# Mutating a minibinder against archease

The target is archease from Thermogymnomonas acidicola.

Target sequence: MQILLRYEIVDHTADVAVRVFGNTYEELLANSVYAAADLFYDTANLYPVSSTIVDVEGHSVEDVFVEALSRVIYLFETTSVLYFGCDVLYLKEGWSASLELSGSPLPEGAEVRYALKAPTYHMIEISPEKGYAFLVFDV

Starting binder: MFRELRRLLEAGDEKGFEKVLEERRDAAERMSGSTPAGQAVLAELEENIEQVPKLFARYREARAAAQ

The predicted pose of the binder on its target:
Amino acid sequence: MQILLRYEIVDHTADVAVRVFGNTYEELLANSVYAAADLFYDTANLYPVSSTIVDVEGHSVEDVFVEALSRVIYLFETTSVLYFGCDVLYLKEGWSASLELSGSPLPEGAEVRYALKAPTYHMIEISPEKGYAFLVFDV
Amino acid sequence: MFRELRRLLEAGDEKGFEKVLEERRDAAERMSGSTPAGQAVLAELEENIEQVPKLFARYREARAAAQ
């Protein structure tokens, strides 16, 4: 039986590092959003009840990823909704993307696992040709 | 929200897209509109509604560039 993983934790001493799996930029971006949310709280116990649209842009694909992940963290802080689902409406070179994020508030009394502060550019790698992205978050 | 917005975007149905967002905003207001977190959700939905024309323009640009 083959189960497709979306990410794996690589390092969590002072920061948390993950390797995110996917064969396209869109798949990597969606699974990166999932990974960031799942670091906060086990999303297997959540059902999406809220959605929002996020537009991001930058000079590189790395900027798009960092901006998207920053927005997920920001939205959790401001709306209390943990956005773990991501539908990439478009992603284009130059670089920009529009995402439909879906998620849920945490259950009453829930505790976060990793309190992510921000994504970083440290060791960032976005390599659909290798089948992964590598991301480090400040905690 | 389960791909409905994607289908409307792909169909070029800007008014339908806007209507779905308005329905989601109205539902969110009924459920938790009085709390600070609920107000933040409503602010996000209002921004989404305001940006619908720009989204459709950017989507058309993205689709043209892929051809």

All structures and binding effects here are computed predictions, not experimental measurements.

## Step 1: L5->F

L5->F is worth a look, because it is predicted to impair binding severely. In the binder's first helix, L5 rests against the target's I53 and E100. With phenylalanine the model cannot place the binder reliably, perhaps because the rigid ring does not fit.

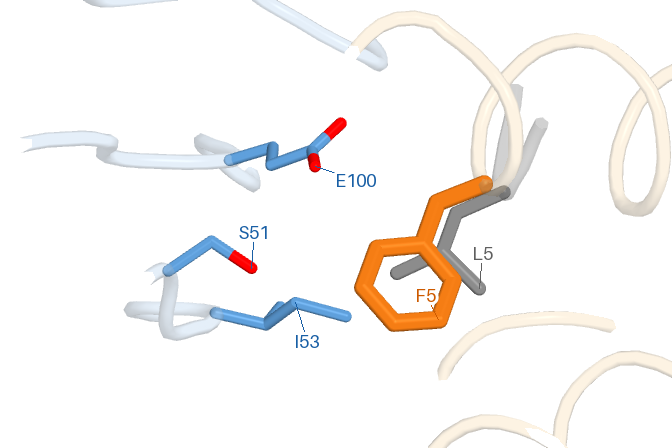
L5->F near target S51, I53 and E100, with the old side chain gray, the new one orange and target residues blue. Dashes in these pictures mark polar contacts in a single prediction; the text counts only contacts that most of the models share.

## Step 2: V41->D + E44->R

After V41->D + E44->R, the binder is expected to bind far more loosely. These third-helix positions originally touch the target's helical T79 and L75, and the variant has no dependable binding mode. Burying an aspartate could be costly, but so could reversing the charge at 44.

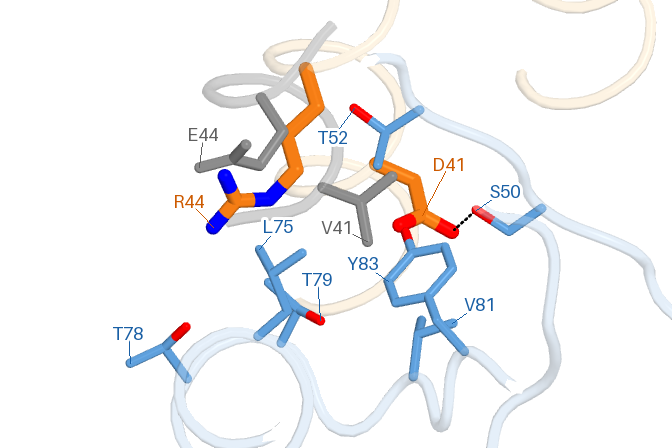
V41->D + E44->R near target L75, T78 and T79.

## Step 3: E46->D + N48->E

For the E46->D + N48->E variant, predicted binding deteriorates sharply, and its placement becomes uncertain. On the third helix, E46 has no steady target contact, while N48 hydrogen-bonds to the target's T52 and the backbone of I53. Glutamate lacks asparagine's hydrogen-bond donor, making it the likelier culprit.

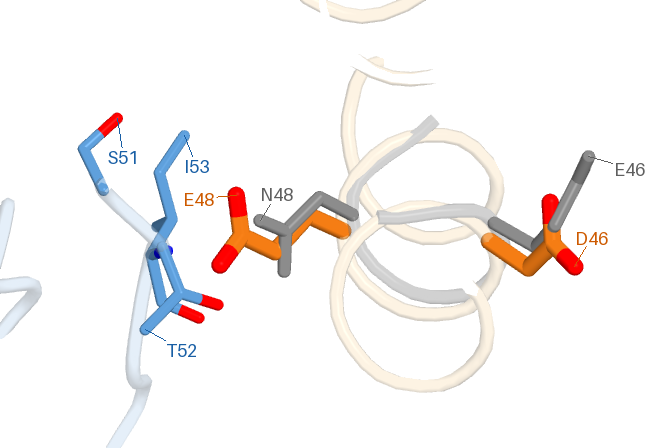
E46->D + N48->E, overlaid on the earlier pose, near target S51, T52 and I53.

## Step 4: A40->V

When A40->V is modeled, the complex is essentially unaffected. Both side chains lean on the target's T79, so there seems to be room but no reward for extra bulk. The parent sequence keeps alanine.

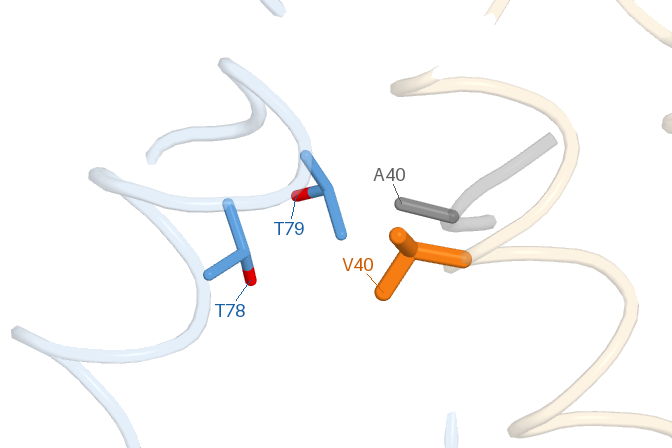
A40->V near target T78 and T79.

## Step 5: Y59->W

Consider Y59->W. Relative to the parent sequence, predicted affinity is much lower. Either ring sits against the target's Y90 from the third helix, so the contacts do not explain the drop.

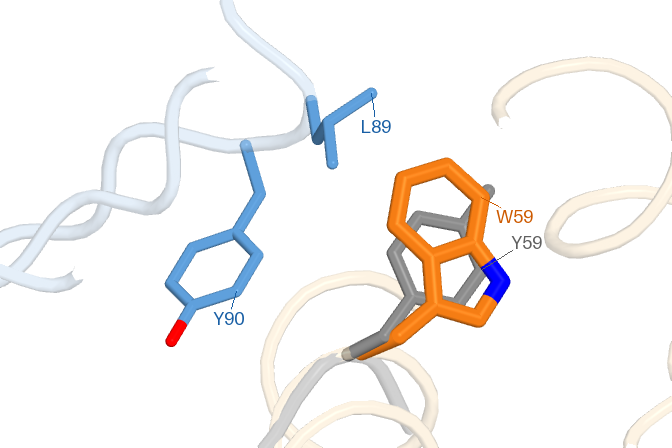
Y59->W near target L89 and Y90.

## Step 6: R3->G

R3->G is worth a look, because it improves predicted binding. R3, in the binder's opening loop, has no steady target contact. Glycine only grazes the target's D87 and E100, and binder E61 loses its salt bridge to target K92. The contacts offer little explanation, though a more flexible loop may settle better. G3 joins the parent sequence.

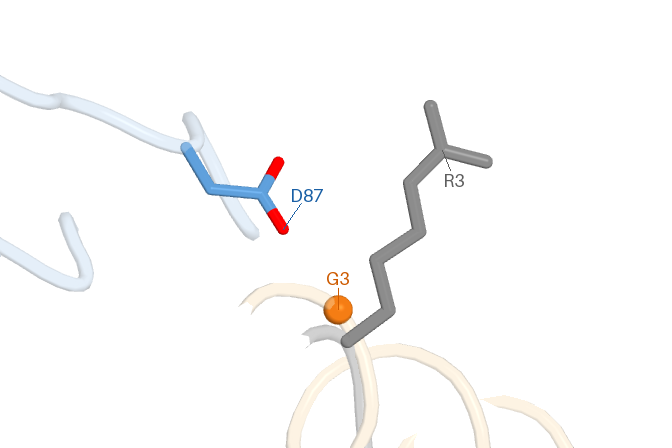
R3->G near target D87.

## Step 7: S32->F

After S32->F, the binder is predicted to bind tighter. The serine, in the loop after the second helix, makes no lasting contact, whereas phenylalanine nestles against the target's S50, V81 and P105. Binder M31 also meets target V49, and the E61 bridge returns. Covering this largely nonpolar patch plausibly supplies the gain, and F32 is carried forward.

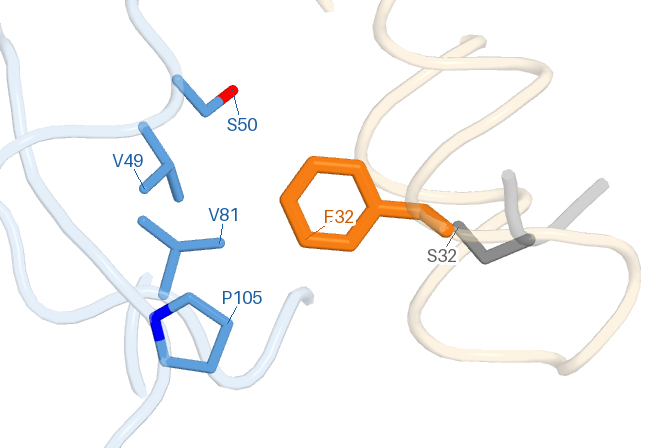
S32->F near target V49, S50, V81 and P105.

## Step 8: F2->Y

For the F2->Y variant, computed binding deteriorates greatly. In the parent sequence, F2 in the opening loop lies against the target's G85, C86, D87, E100 and S102. Tyrosine holds none of these contacts, and the E61 bridge disappears. The added hydroxyl may be hard to accommodate in this particular arrangement.

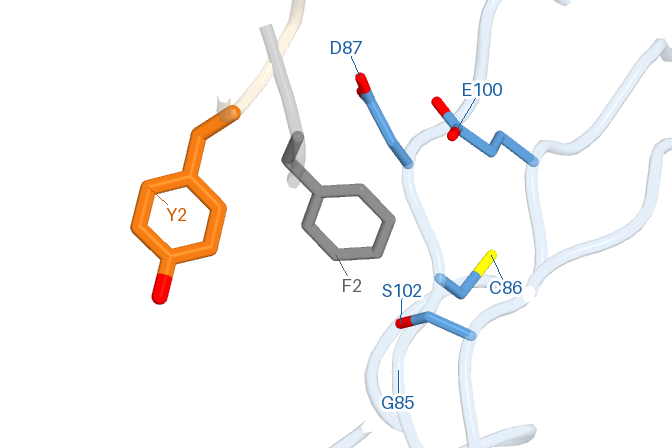
F2->Y near target G85, C86, D87, E100 and S102.

## Step 9: L5->F + R58->F

When L5->F + R58->F is modeled, the complex is strongly destabilized and has no reliable geometry. In the parent sequence, L5 touches the target's I53 and E100, and R58 touches its Y90. L5->F was damaging alone, so this says little about R58->F.

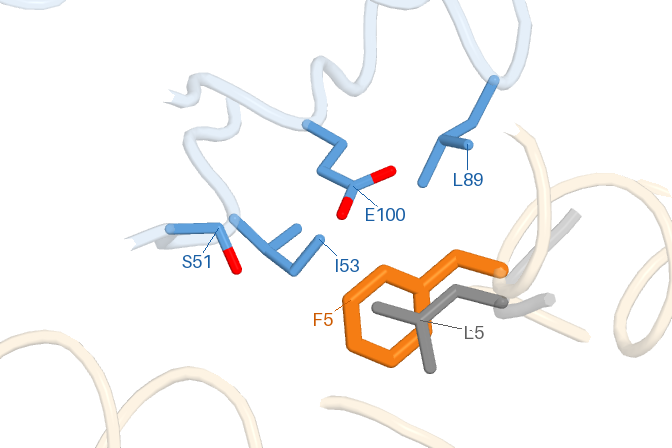
L5->F near target S51, I53, L89 and E100.

## Step 10: A37->V + A40->V

Consider A37->V + A40->V. Predicted affinity falls far below that of the parent sequence. Both positions still meet the target's T79, and binder G3 gains a backbone hydrogen bond to target D87. However, binder E44 loses target R71 and L75, and binder R58 loses target Y90. Since A40->V was tolerated earlier, valine at 37, or the pair together, may displace the third helix.

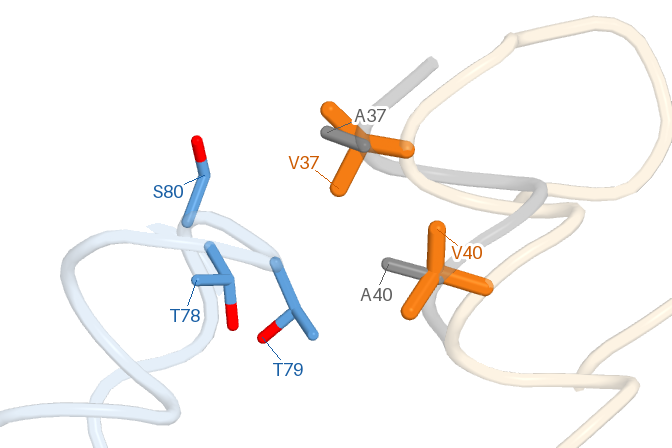
A37->V + A40->V near target T78, T79 and S80.

## Step 11: R58->I

R58->I is worth a look, because it impairs predicted binding. Isoleucine keeps arginine's contact with the target's Y90, but further along the third helix A62 loses that ring and E61 loses target K92. A long, positive side chain may better suit a surface bearing the target's acidic D55 and E57.

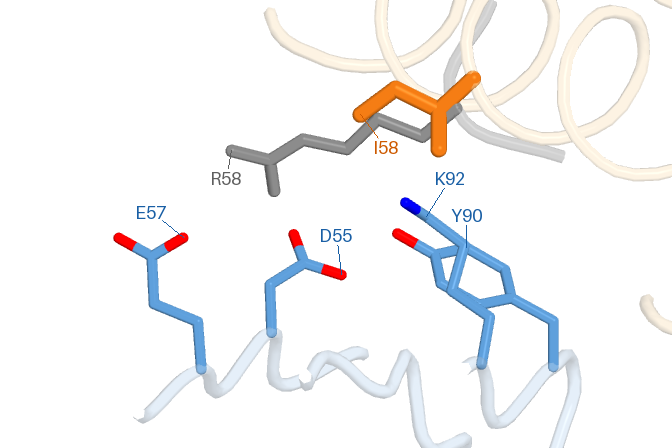
R58->I near target D55, E57, Y90 and K92.

## Step 12: R6->Y + V41->L

After R6->Y + V41->L, the binder is expected to bind much more loosely. Tyrosine, in the first helix, retains the target's L89 but cannot replace arginine's salt bridge to D87. Leucine still touches target T79, and binder L45 gains target T52, while binder F32 shifts from target S50 and V81 to V49. Either the lost bridge or the shifted ring could be responsible.

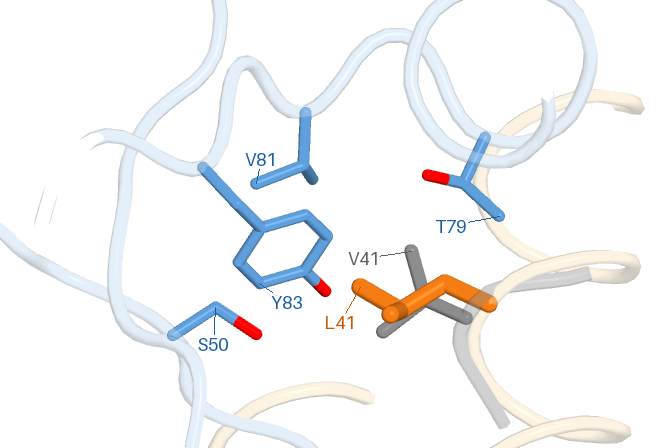
V41->L near target S50, T79, V81 and Y83.

## Step 13: F2->Y + E44->N

For the F2->Y + E44->N variant, predicted binding improves. Y2 trades phenylalanine's broad contact for a light touch on the target's D87. N44 gives up glutamate's salt bridge to target R71 and only brushes T52, L75 and T79. Binder A40 eases off target T79, and binder R58 gains a salt bridge to target D55.

Because F2->Y alone hurt this same parent sequence, E44->N appears to make the difference, perhaps by letting the third helix reseat. Both mutations are carried forward.

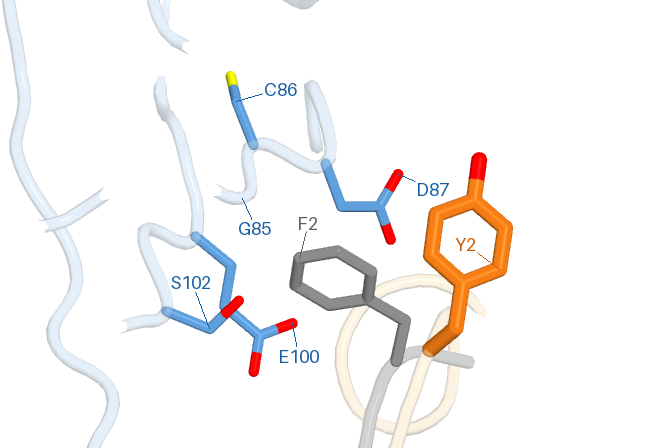
F2->Y near target G85, C86, D87, E100 and S102.

## Step 14: A40->L

When A40->L is modeled, the stability of the complex hardly changes. Alanine skims the target's T78 and T79, while leucine settles against T78. As with valine, extra bulk seems to earn nothing, and A40 stays.

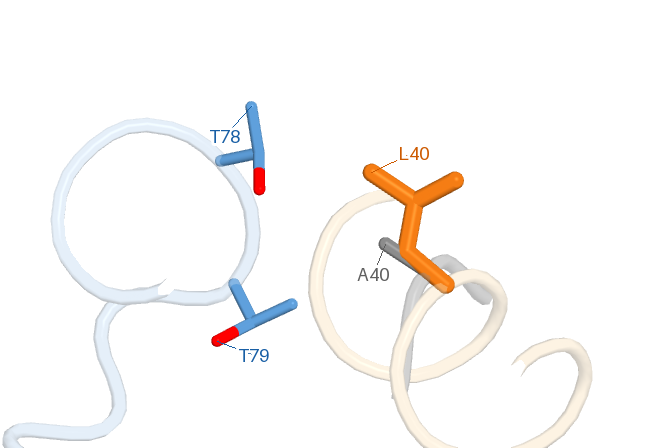
A40->L near target T78 and T79.

## Step 15: A40->S + N48->W

Consider A40->S + N48->W. Predicted affinity is far lower than for the parent sequence, and no trustworthy complex emerges. A40 only skims the target's T78 and T79 and has tolerated other changes. Suspicion therefore falls on tryptophan, which is unlikely to reproduce N48's hydrogen bonds to target T52 and I53.

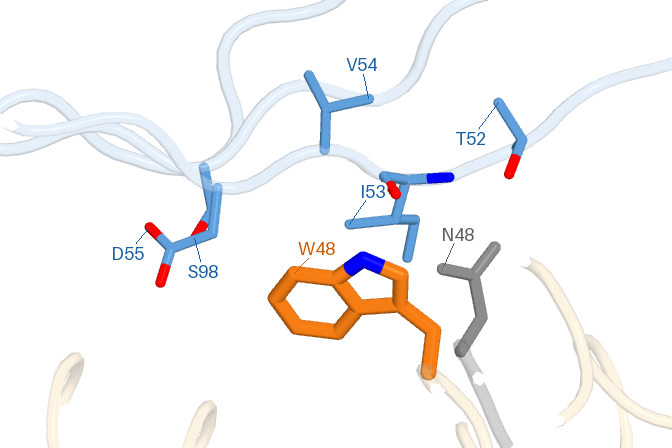
N48->W near target T52, I53, V54, D55 and S98.

## Step 16: Y2->F

Y2->F is worth a look, because it leaves predicted binding about where it was. Tyrosine grazes the target's D87, whereas the restored phenylalanine finds a different site, along target P48 to S51 and S102. The loop seems mobile, with effects that depend on the rest of the binder. This reversal also supports E44->N as the source of step 13's gain. Y2 remains.

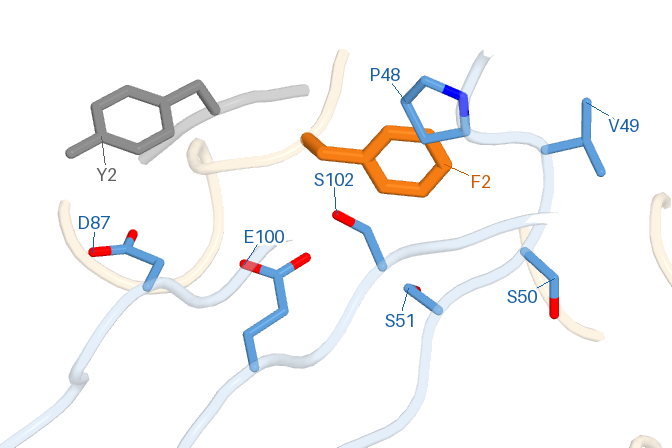
Y2->F near target P48, V49, S50, S51, D87, E100 and S102.

## Step 17: R6->D

After R6->D, the binder is predicted to bind far more loosely, with no clear placement on the target. R6 lies against the target's L89 and forms a salt bridge with D87. Aspartate is shorter and presumably turns that attraction into repulsion.

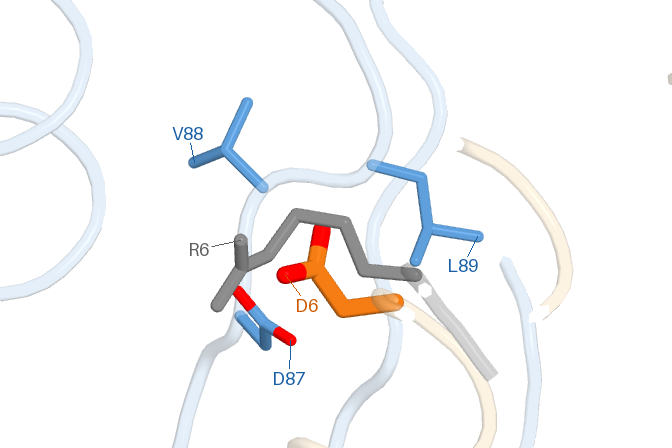
R6->D, overlaid on the earlier pose, near target D87, V88 and L89.

## Step 18: N48->V

For the N48->V variant, computed binding deteriorates drastically, and the model finds no convincing complex. Valine's side chain cannot form N48's hydrogen bonds to the target's T52 and the I53 backbone. As a single mutation, it gives the clearest evidence that this position needs its amide.

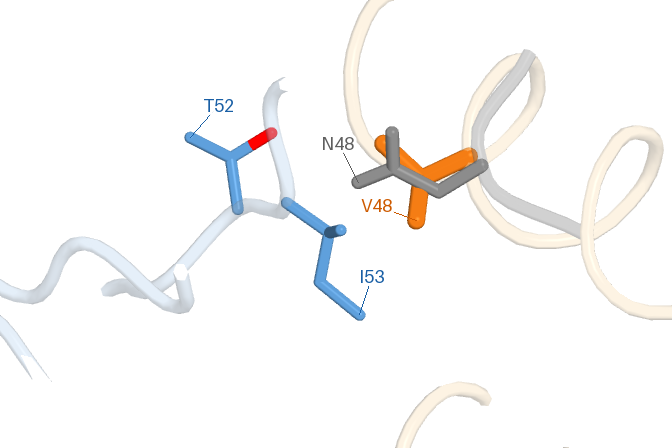
N48->V near target T52 and I53.

## The resulting design

The best design comes from step 13 and carries F2->Y + R3->G + S32->F + E44->N. It is predicted to bind far better than the start, with a confidently modeled interface.

Final binder: MYGELRRLLEAGDEKGFEKVLEERRDAAERMFGSTPAGQAVLANLEENIEQVPKLFARYREARAAAQ

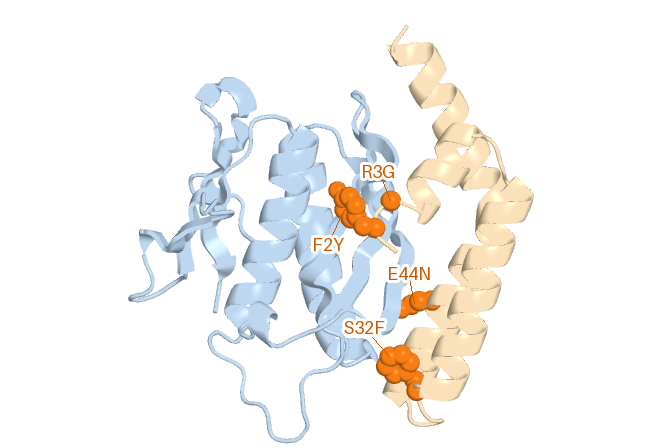
The final complex, with the target pale blue, the binder pale orange and the changed side chains as orange spheres.

## What this target wants

The predictions favor a binder that covers the target's exposed strands with well-fitted nonpolar side chains. Binder L5, F17 and L21 surround target I53, and binder L9 meets target L89, though only L5 among these was varied. Binder L55, R58, Y59 and A62 gather around target Y90, while the ring of F32 covers target S50, V81 and P105.

Polar contacts appear to anchor this surface. The models favor asparagine at binder position 48 for target T52 and I53, and arginines at 6 and 58 for target D87 and D55. The untested binder R24 also bonds to target S51 and E100.

Beside the target's helix, the predictions support keeping binder A37 and V41 and using neutral asparagine at 44, while 40 accepts alanine, valine or leucine. They favor glycine at 3, and tolerate either tyrosine or phenylalanine at 2 once N44 is present. They argue against larger aromatics at 5 and 59, an acid at 6, isoleucine at 58, and giving up the amide at 48.